Side-chain substitutions in a nanobody against a Sulfobacillus diguanylate phosphodiesterase

The starting design was a nanobody of 113 residues, modelled against a helical surface of a diguanylate phosphodiesterase from Sulfobacillus. All structures and binding effects described here were computed, and would need confirmation by experiment.

The target sequence, possibly a single domain of the protein: MGFCWAGVFEGGDCVFLVTSRLAFWQQPIVDLATGHVISVEWLARARGDDSAVRLWQAATQLGLIARYEYAILQHLVRVRRVQHDPRIWHINLHPQGVVRSIGHYPDVWGRFTRDLSPVVWELLEVDHWRSEDIAALTRVGGDLALDDWGDGPGTSTRLTQWPIRRLKLDWPLIQRAMHEVRAGAWVQAVQAYAAAQGIMVIAEGLETVDHVEVAKELGIRYGQGWACGVPALVR

The starting nanobody: EVQLVESGGGVVQPGGSLRLSCVASRIIDKLRLIAWYRQTPGNQRDWLATITRKGSPFYADSVKGRFTVSRDNAKNTVYLQMNSLRPEDTALYYCRDVAKNYWGQGTLVTVSS

Here is the predicted structure of the unmutated complex.
Amino acid sequence: MGFCWAGVFEGGDCVFLVTSRLAFWQQPIVDLATGHVISVEWLARARGDDSAVRLWQAATQLGLIARYEYAILQHLVRVRRVQHDPRIWHINLHPQGVVRSIGHYPDVWGRFTRDLSPVVWELLEVDHWRSEDIAALTRVGGDLALDDWGDGPGTSTRLTQWPIRRLKLDWPLIQRAMHEVRAGAWVQAVQAYAAAQGIMVIAEGLETVDHVEVAKELGIRYGQGWACGVPALVR
Amino acid sequence: EVQLVESGGGVVQPGGSLRLSCVASRIIDKLRLIAWYRQTPGNQRDWLATITRKGSPFYADSVKGRFTVSRDNAKNTVYLQMNSLRPEDTALYYCRDVAKNYWGQGTLVTVSS
Repeated sequence: MGFCWAGVFEGGDCVFLVTSRLAFWQQPIVDLATGHVISVEWLARARGDDSAVRLWQAATQLGLIARYEYAILQHLVRVRRVQHDPRIWHINLHPQGVVRSIGHYPDVWGRFTRDLSPVVWELLEVDHWRSEDIAALTRVGGDLALDDWGDGPGTSTRLTQWPIRRLKLDWPLIQRAMHEVRAGAWVQAVQAYAAAQGIMVIAEGLETVDHVEVAKELGIRYGQGWACGVPALVR
Repeated sequence: EVQLVESGGGVVQPGGSLRLSCVASRIIDKLRLIAWYRQTPGNQRDWLATITRKGSPFYADSVKGRFTVSRDNAKNTVYLQMNSLRPEDTALYYCRDVAKNYWGQGTLVTVSS
């Protein structure tokens, strides 16, 4: 008999059956010099859909973001218990998802984080993050990562104000850094800051061996993308 | 202090070809991620092509098919082969070490009849 978080948000309905409509994939994050897998990112999609965008669009339209996210987290706890996987898991969090409830249920969220550890929470850049939710998330544990971190000076505020431990740089920014002088200087400055703070920098969207070579030549140690390992379906 | 040195510029007729070279000023400085740019008076430098240490090339759409970047690591030299030159290709051409942001002095290419 399990506790159902979705019932707390929606009047008691259990979201257990929601996971029967989801497919789960793992994508490796590797050391670019050795190819060794250092962590994996979990990707959740609606069954028969190859896009996380459709999953979150549907949840947004139905007002079910927290319910879907809770179901995903419960499923991943079950998977970790069965697999005994010692690797660090990256799990995406939506700013309007279950993080909004941490203040009311810090002990339950703390158990999720413990059961999923070692875990990195990837903060989705799809909407505004409330500072109180970041603070609450930090108190319950797990490392924080900025995902889809964009270019430009406005995005540096989050990197310097939150206890970020991993920073993901997307291929379009890396590609611009290869030929735009200002983008290159910005990426170099961000890497220097990250090194000084012990923040791991990860290049993502690396689809070809040539992309991997560019990332390495720009001094990025870790990477993710089809050239580093394609997503693999996990039941 | 590492400096890059471009060479191979000159005057050429429309439809002609030139090969530019980029070397380090000191032989011990190995070329890594190298990019080519060009600049006309009063304008910003335009990116043309980049080549990785292992020889993987990237091109701007404006020169794809006409320009080829290549390298000879034994000679520690990067090349830009420019074919089917047009008057619009008249510019000062630079190579750059992308990671360290080192530039050369430029080499002038003039395409005129």

Numbering runs sequentially along each chain, without an antibody scheme, and every residue mentioned with a number above 113 belongs to the target. In CDR1, the binder's L33 lay against target E217 and L218 and made a backbone hydrogen bond to E217. CDR2 faced the acidic D210, E213 and E217, with K54 forming a salt bridge to E213. The binder's T50, F58 and V98 gathered around target M178, framework residues Y37 and W47 met H179, and R96 and W103 rested on V181. Each step was made on the current lead, the best design up to that point, and compared with it.

The first step was A to S at position 99, in CDR3, and the variant was predicted to bind about as strongly as the start. Alanine had only grazed target Q188 and E217. Serine made a hydrogen bond through its backbone to Q188 and another to the backbone of E217. These may only have repaid the cost of taking polar groups out of water. Alanine was retained.

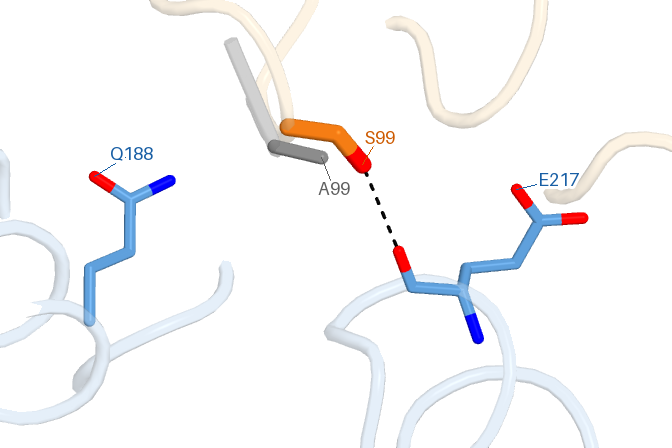
A to S at position 99 beside target Q188 and E217, with the old side chain in gray, the new one in orange and target residues in blue. Throughout, dashed lines are the polar contacts of just the one model drawn; the discussion ignores those that don't recur across predictions.

With R to D at position 96, in CDR3, computed binding was far weaker than that of the current lead. Arginine had rested on target V181, whereas the aspartate variant could not be placed reliably on the target. A short acidic side chain plausibly lacked the reach and suited a site rich in carboxylates poorly. The substitution was dropped.

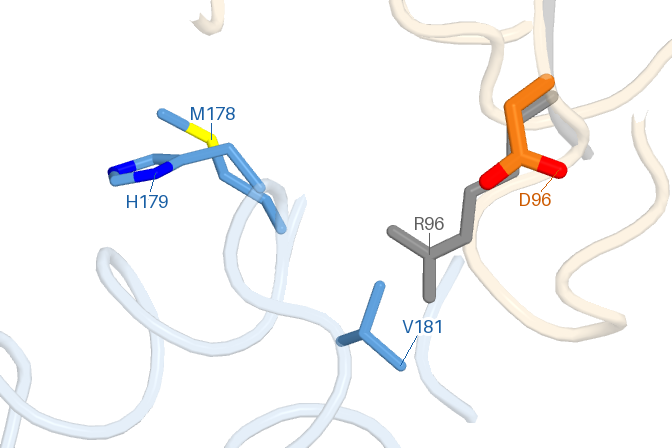
R to D at position 96, with target M178, H179 and V181.

When the binder underwent L to E at position 33, in CDR1, the complex was expected to form far less readily. Leucine had lain against target E217 and L218, and with glutamate no dependable binding arrangement emerged. The likely reason was the loss of a nonpolar contact together with a new negative charge beside E217. Leucine stayed.

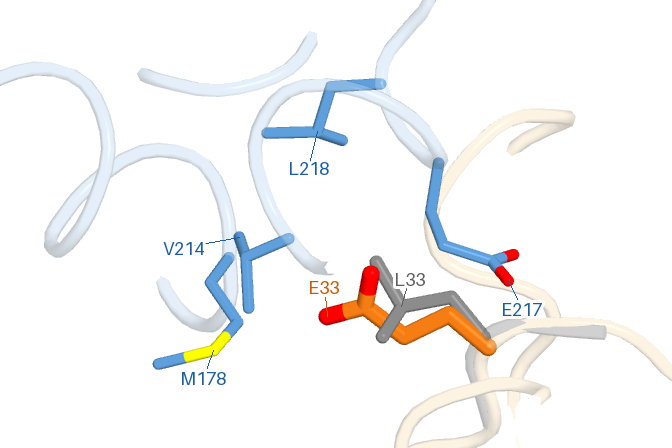
L to E at position 33, overlaid on the earlier design's pose, with target M178, V214, E217 and L218.

With A to V at position 99 included, the binder was predicted to outbind the current lead. Where alanine had made only glancing contact, valine formed a backbone hydrogen bond to target Q188. Serine had made that bond too without benefit, so the bond alone did not explain the gain. Valine, branched close to the backbone, may have steadied the loop. This variant became the current lead.

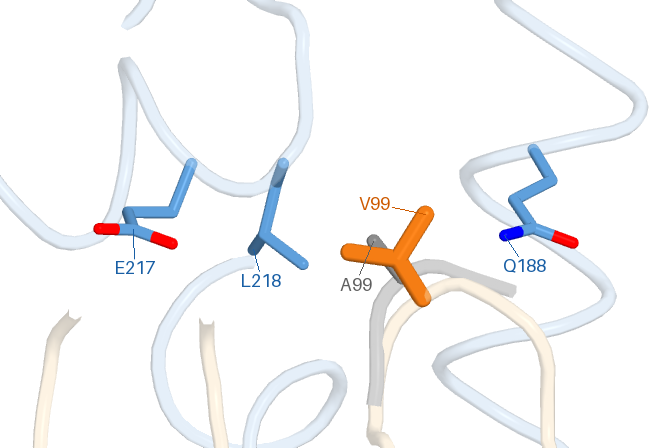
A to V at position 99, with target Q188, E217 and L218.

The variant with S to G at position 56, in CDR2, was predicted to bind more strongly. Serine had touched target D210 and hydrogen-bonded to it, while glycine hardly reached it. Giving up a hydrogen bond can pay: glycine takes less room and allows backbone angles that other residues resist, which may have let the loop settle better. G56 was carried forward alongside V99.

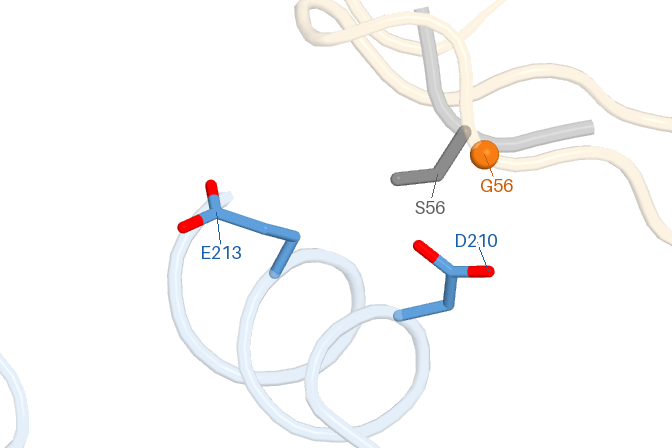
S to G at position 56, with target D210 and E213.

After D to Y at position 29, in CDR1, the modelled binder held the target about as tightly as the current lead did. Neither residue kept up any contact with the target, which probably explained why so large a change in size and charge mattered so little. Aspartate was kept.

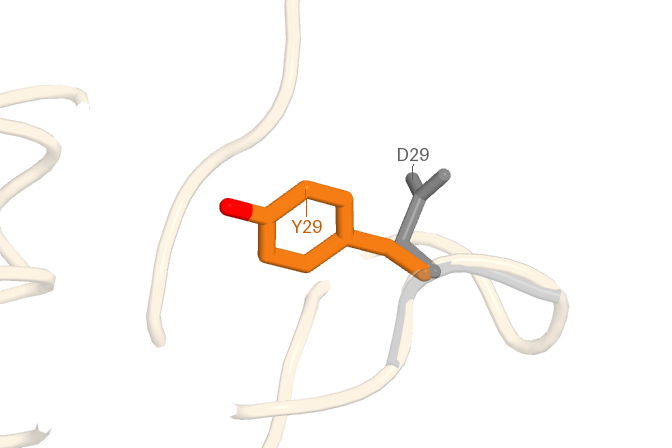
D to Y at position 29, with no target residue near enough to be drawn.

The next step, L to V at position 33, gave a complex expected to form far less readily. Valine still touched target E217 but lost the backbone hydrogen bond to it and the contact with L218. The binder's R53 also lost its backbone bond to E217, and new salt bridges to E217 from R32 and R53 did not compensate. Nonpolar character alone seemed insufficient without leucine's reach, and L33 remained.

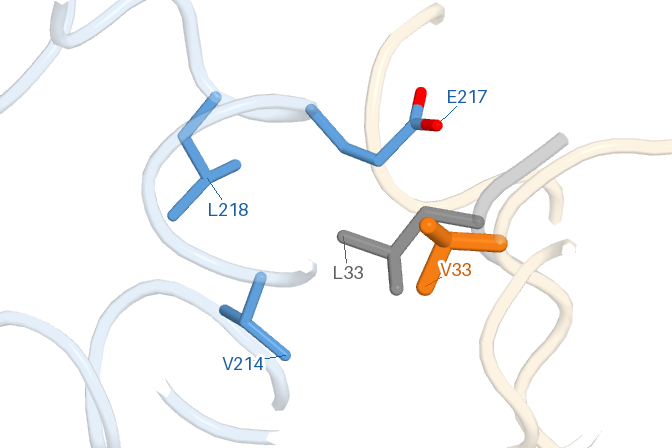
L to V at position 33, with target V214, E217 and L218.

Carrying R to K at position 32, in CDR1, the binder was predicted to track the current lead closely. Both positive side chains merely brushed target E217, as suited a position at the rim of the interface. The binder's V99 picked up a contact with L218 to no clear advantage, and the lead was unchanged.

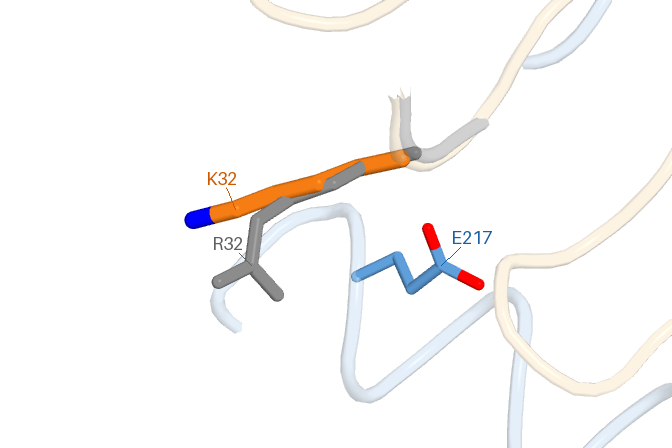
R to K at position 32, with target E217.

The variant with V to N at position 98, in CDR3, was predicted to bind far less strongly. Valine had pressed against target M178, and asparagine exchanged this for a hydrogen bond to that residue's backbone. An amide is costly to bury, and its bond was apparently a poor replacement for nonpolar contact with methionine. Valine was retained.

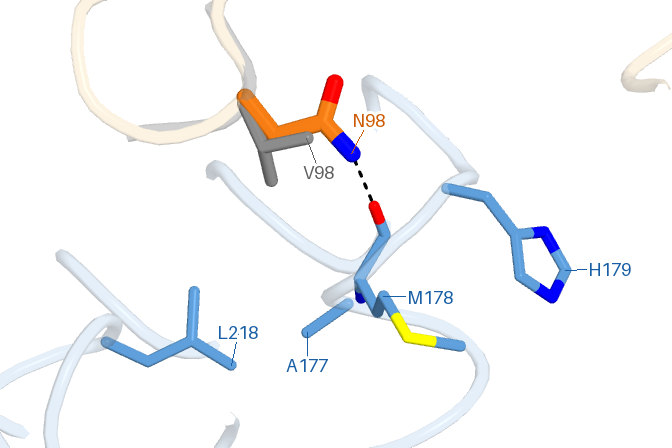
V to N at position 98, with target A177, M178, H179 and L218.

For N to S at position 101, also in CDR3, computed binding was about as tight as in the current lead. Asparagine had skimmed target V181, and serine had no lasting contact at all. So light a touch seemed dispensable, but the substitution offered no gain and was not adopted.

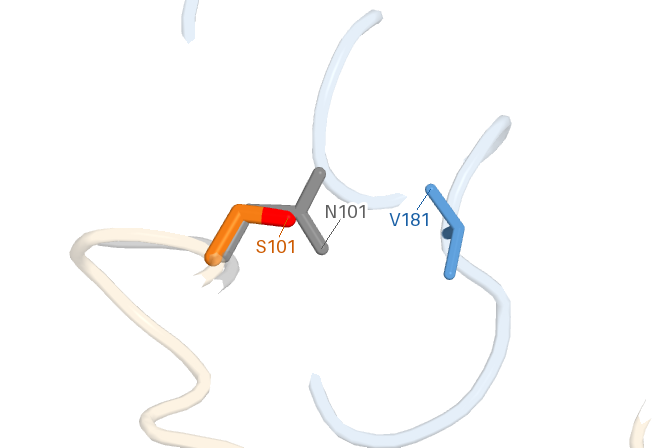
N to S at position 101, with target V181.

When the binder underwent R to T at position 53, in CDR2, the complex was expected to form more readily. Threonine preserved the backbone hydrogen bond to target E217 and added a further hydrogen bond to the same residue. Although arginine carried the complementary charge, a short hydroxyl side chain could plausibly meet the carboxylate with less loss of freedom. T53 joined G56 and V99 in the current lead.

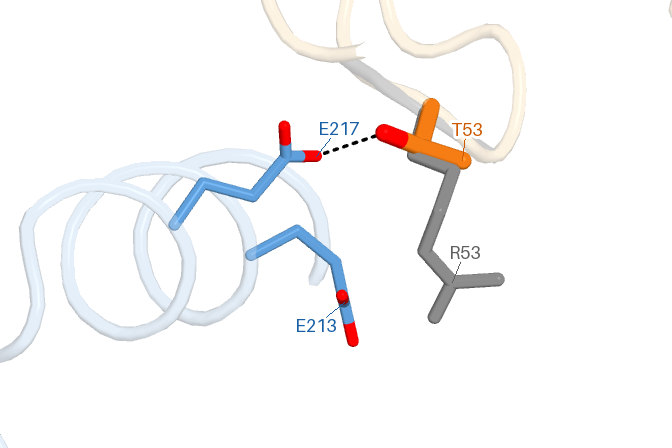
R to T at position 53, with target E213 and E217.

With T to A at position 52 included in CDR2, the binder was predicted to underperform the current lead. Threonine had sat against target E213, while alanine only grazed V214 and E217. The binder's K54 moved away from the like-charged K216 but lost its salt bridge with E213, and G56 gained a backbone hydrogen bond to D210. Threonine appeared to help hold the loop against E213, and it was kept.

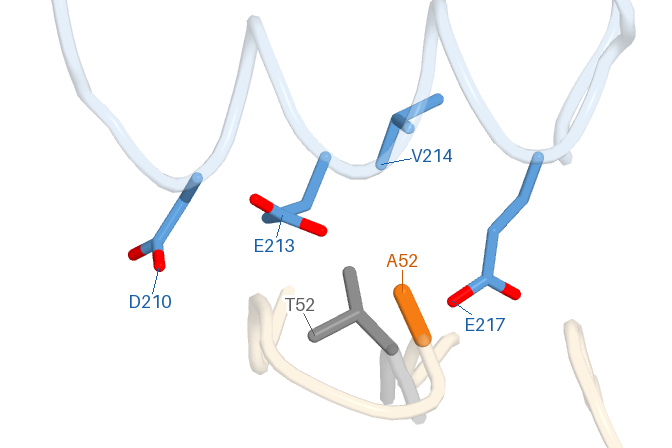
T to A at position 52, with target D210, E213, V214 and E217.

The variant with T to S at position 53 was predicted to bind about as strongly as the current lead. Serine reproduced threonine's hydrogen bonding to target E217, suggesting that the shared hydroxyl mattered and the methyl group added little. Threonine stayed in place.

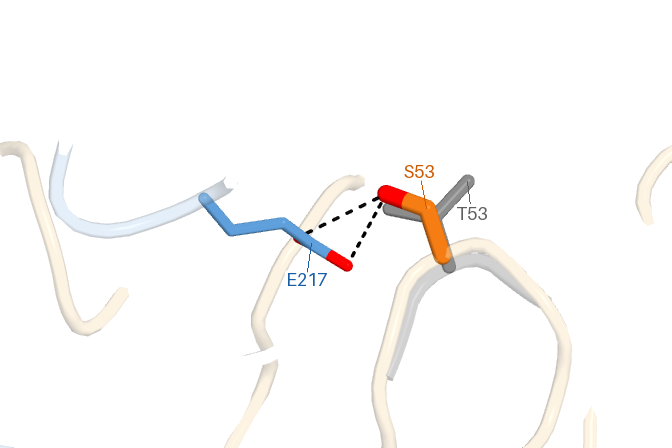
T to S at position 53, with target E217.

After V to L at position 98, the modelled binder held the target less tightly than the current lead did. Leucine still met target M178, but the binder's Y37 shifted its hydrogen bond from the backbone of H179 to that of M178, R96 left V181, and V99 lost its bond to Q188. New contacts of L33 with V214 and V99 with E217 did not make up the difference. The longer side chain seemed to displace its surroundings, and it was set aside.

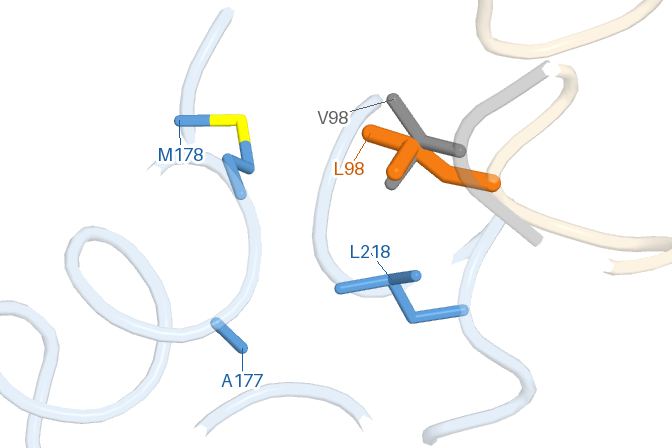
V to L at position 98, with target A177, M178 and L218.

Substituting V to F at position 98 gave a complex expected to form far less readily. Phenylalanine touched target A177 as well as M178 and made a backbone hydrogen bond to Q188, while the binder's W103 gained contact with V181. Yet Y37 shifted as it had with leucine, and R96 and V99 suffered the same losses. The trend from valine through leucine to phenylalanine suggested a space too small for added bulk, so V98 remained.

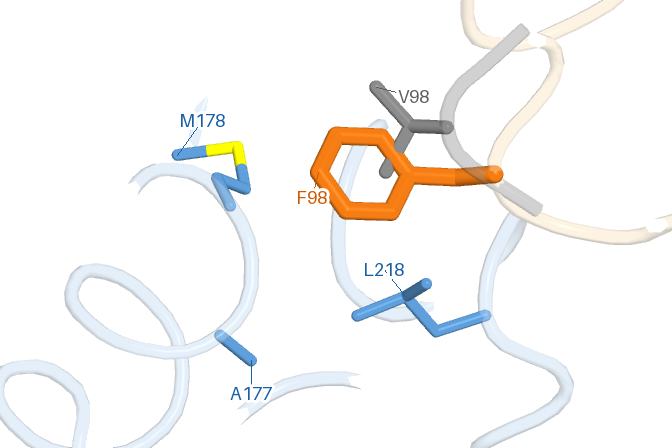
V to F at position 98, with target A177, M178 and L218.

Carrying G to A at position 56, the binder was predicted to fall short of the current lead. Alanine restored the contact with target D210 that glycine had largely given up. Since both serine and alanine touched D210 and fared worse, the position seemed to favor either the absence of a side chain or glycine's backbone freedom. Glycine was retained.

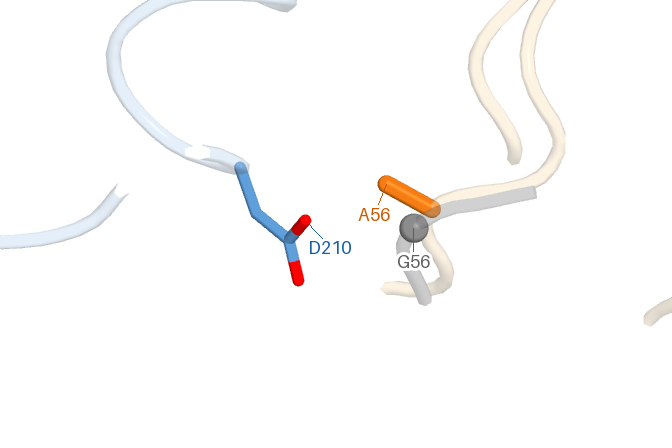
G to A at position 56, with target D210.

The variant with R to Y at position 96 was predicted to bind less strongly. Tyrosine rested on target V181 as arginine had, and the binder's W103 gained contact there too, so the contacts did not explain the decline. Taken with the larger loss for aspartate, it suggested that arginine's charge or flexible length was useful. The substitution was not kept.

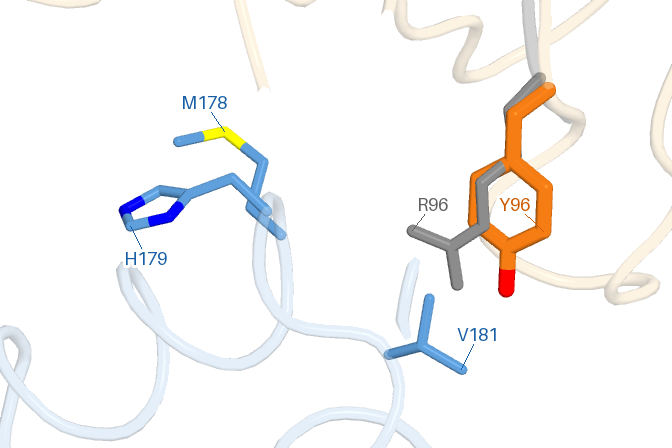
R to Y at position 96, with target M178, H179 and V181.

The best design overall combined R to T at position 53, S to G at position 56 and A to V at position 99. It was predicted to bind far better than the start, and its interface was modelled with confidence.

Its sequence: EVQLVESGGGVVQPGGSLRLSCVASRIIDKLRLIAWYRQTPGNQRDWLATITTKGGPFYADSVKGRFTVSRDNAKNTVYLQMNSLRPEDTALYYCRDVVKNYWGQGTLVTVSS

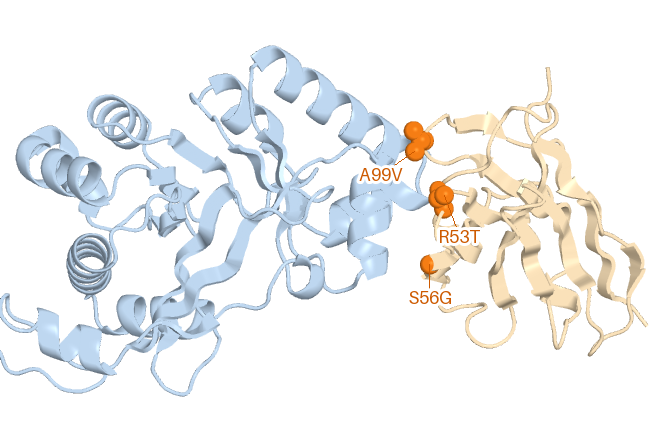
The whole final complex, with the target in pale blue, the binder in pale orange and the side chains that differ from the start as orange spheres.

Against this target, the predictions favored closely fitted nonpolar side chains: leucine at binder position 33 against E217 and L218, and valine at 98 against M178. Along the target's acidic stretch they favored a small hydroxyl residue at 53 for E217, threonine at 52 beside the salt bridge from K54 to E213, and glycine at 56 near D210. In CDR3 they also preferred arginine at 96 on V181 and valine at 99 by Q188. The binder's Y37 and W47 on H179, T50 on M178, and F58 among W171, M178, D210, H211 and V214 completed the interface, although these, like K54, were never varied.

The substitutions tried at binder positions 29, 32 and 101 made little difference. The predictions disfavored acidic residues at 33 or 96, tyrosine at 96, shorter side chains at 33 or 52, even a small side chain at 56, and a polar or bulkier residue at 98, including cases where the substitution brought new contacts or hydrogen bonds.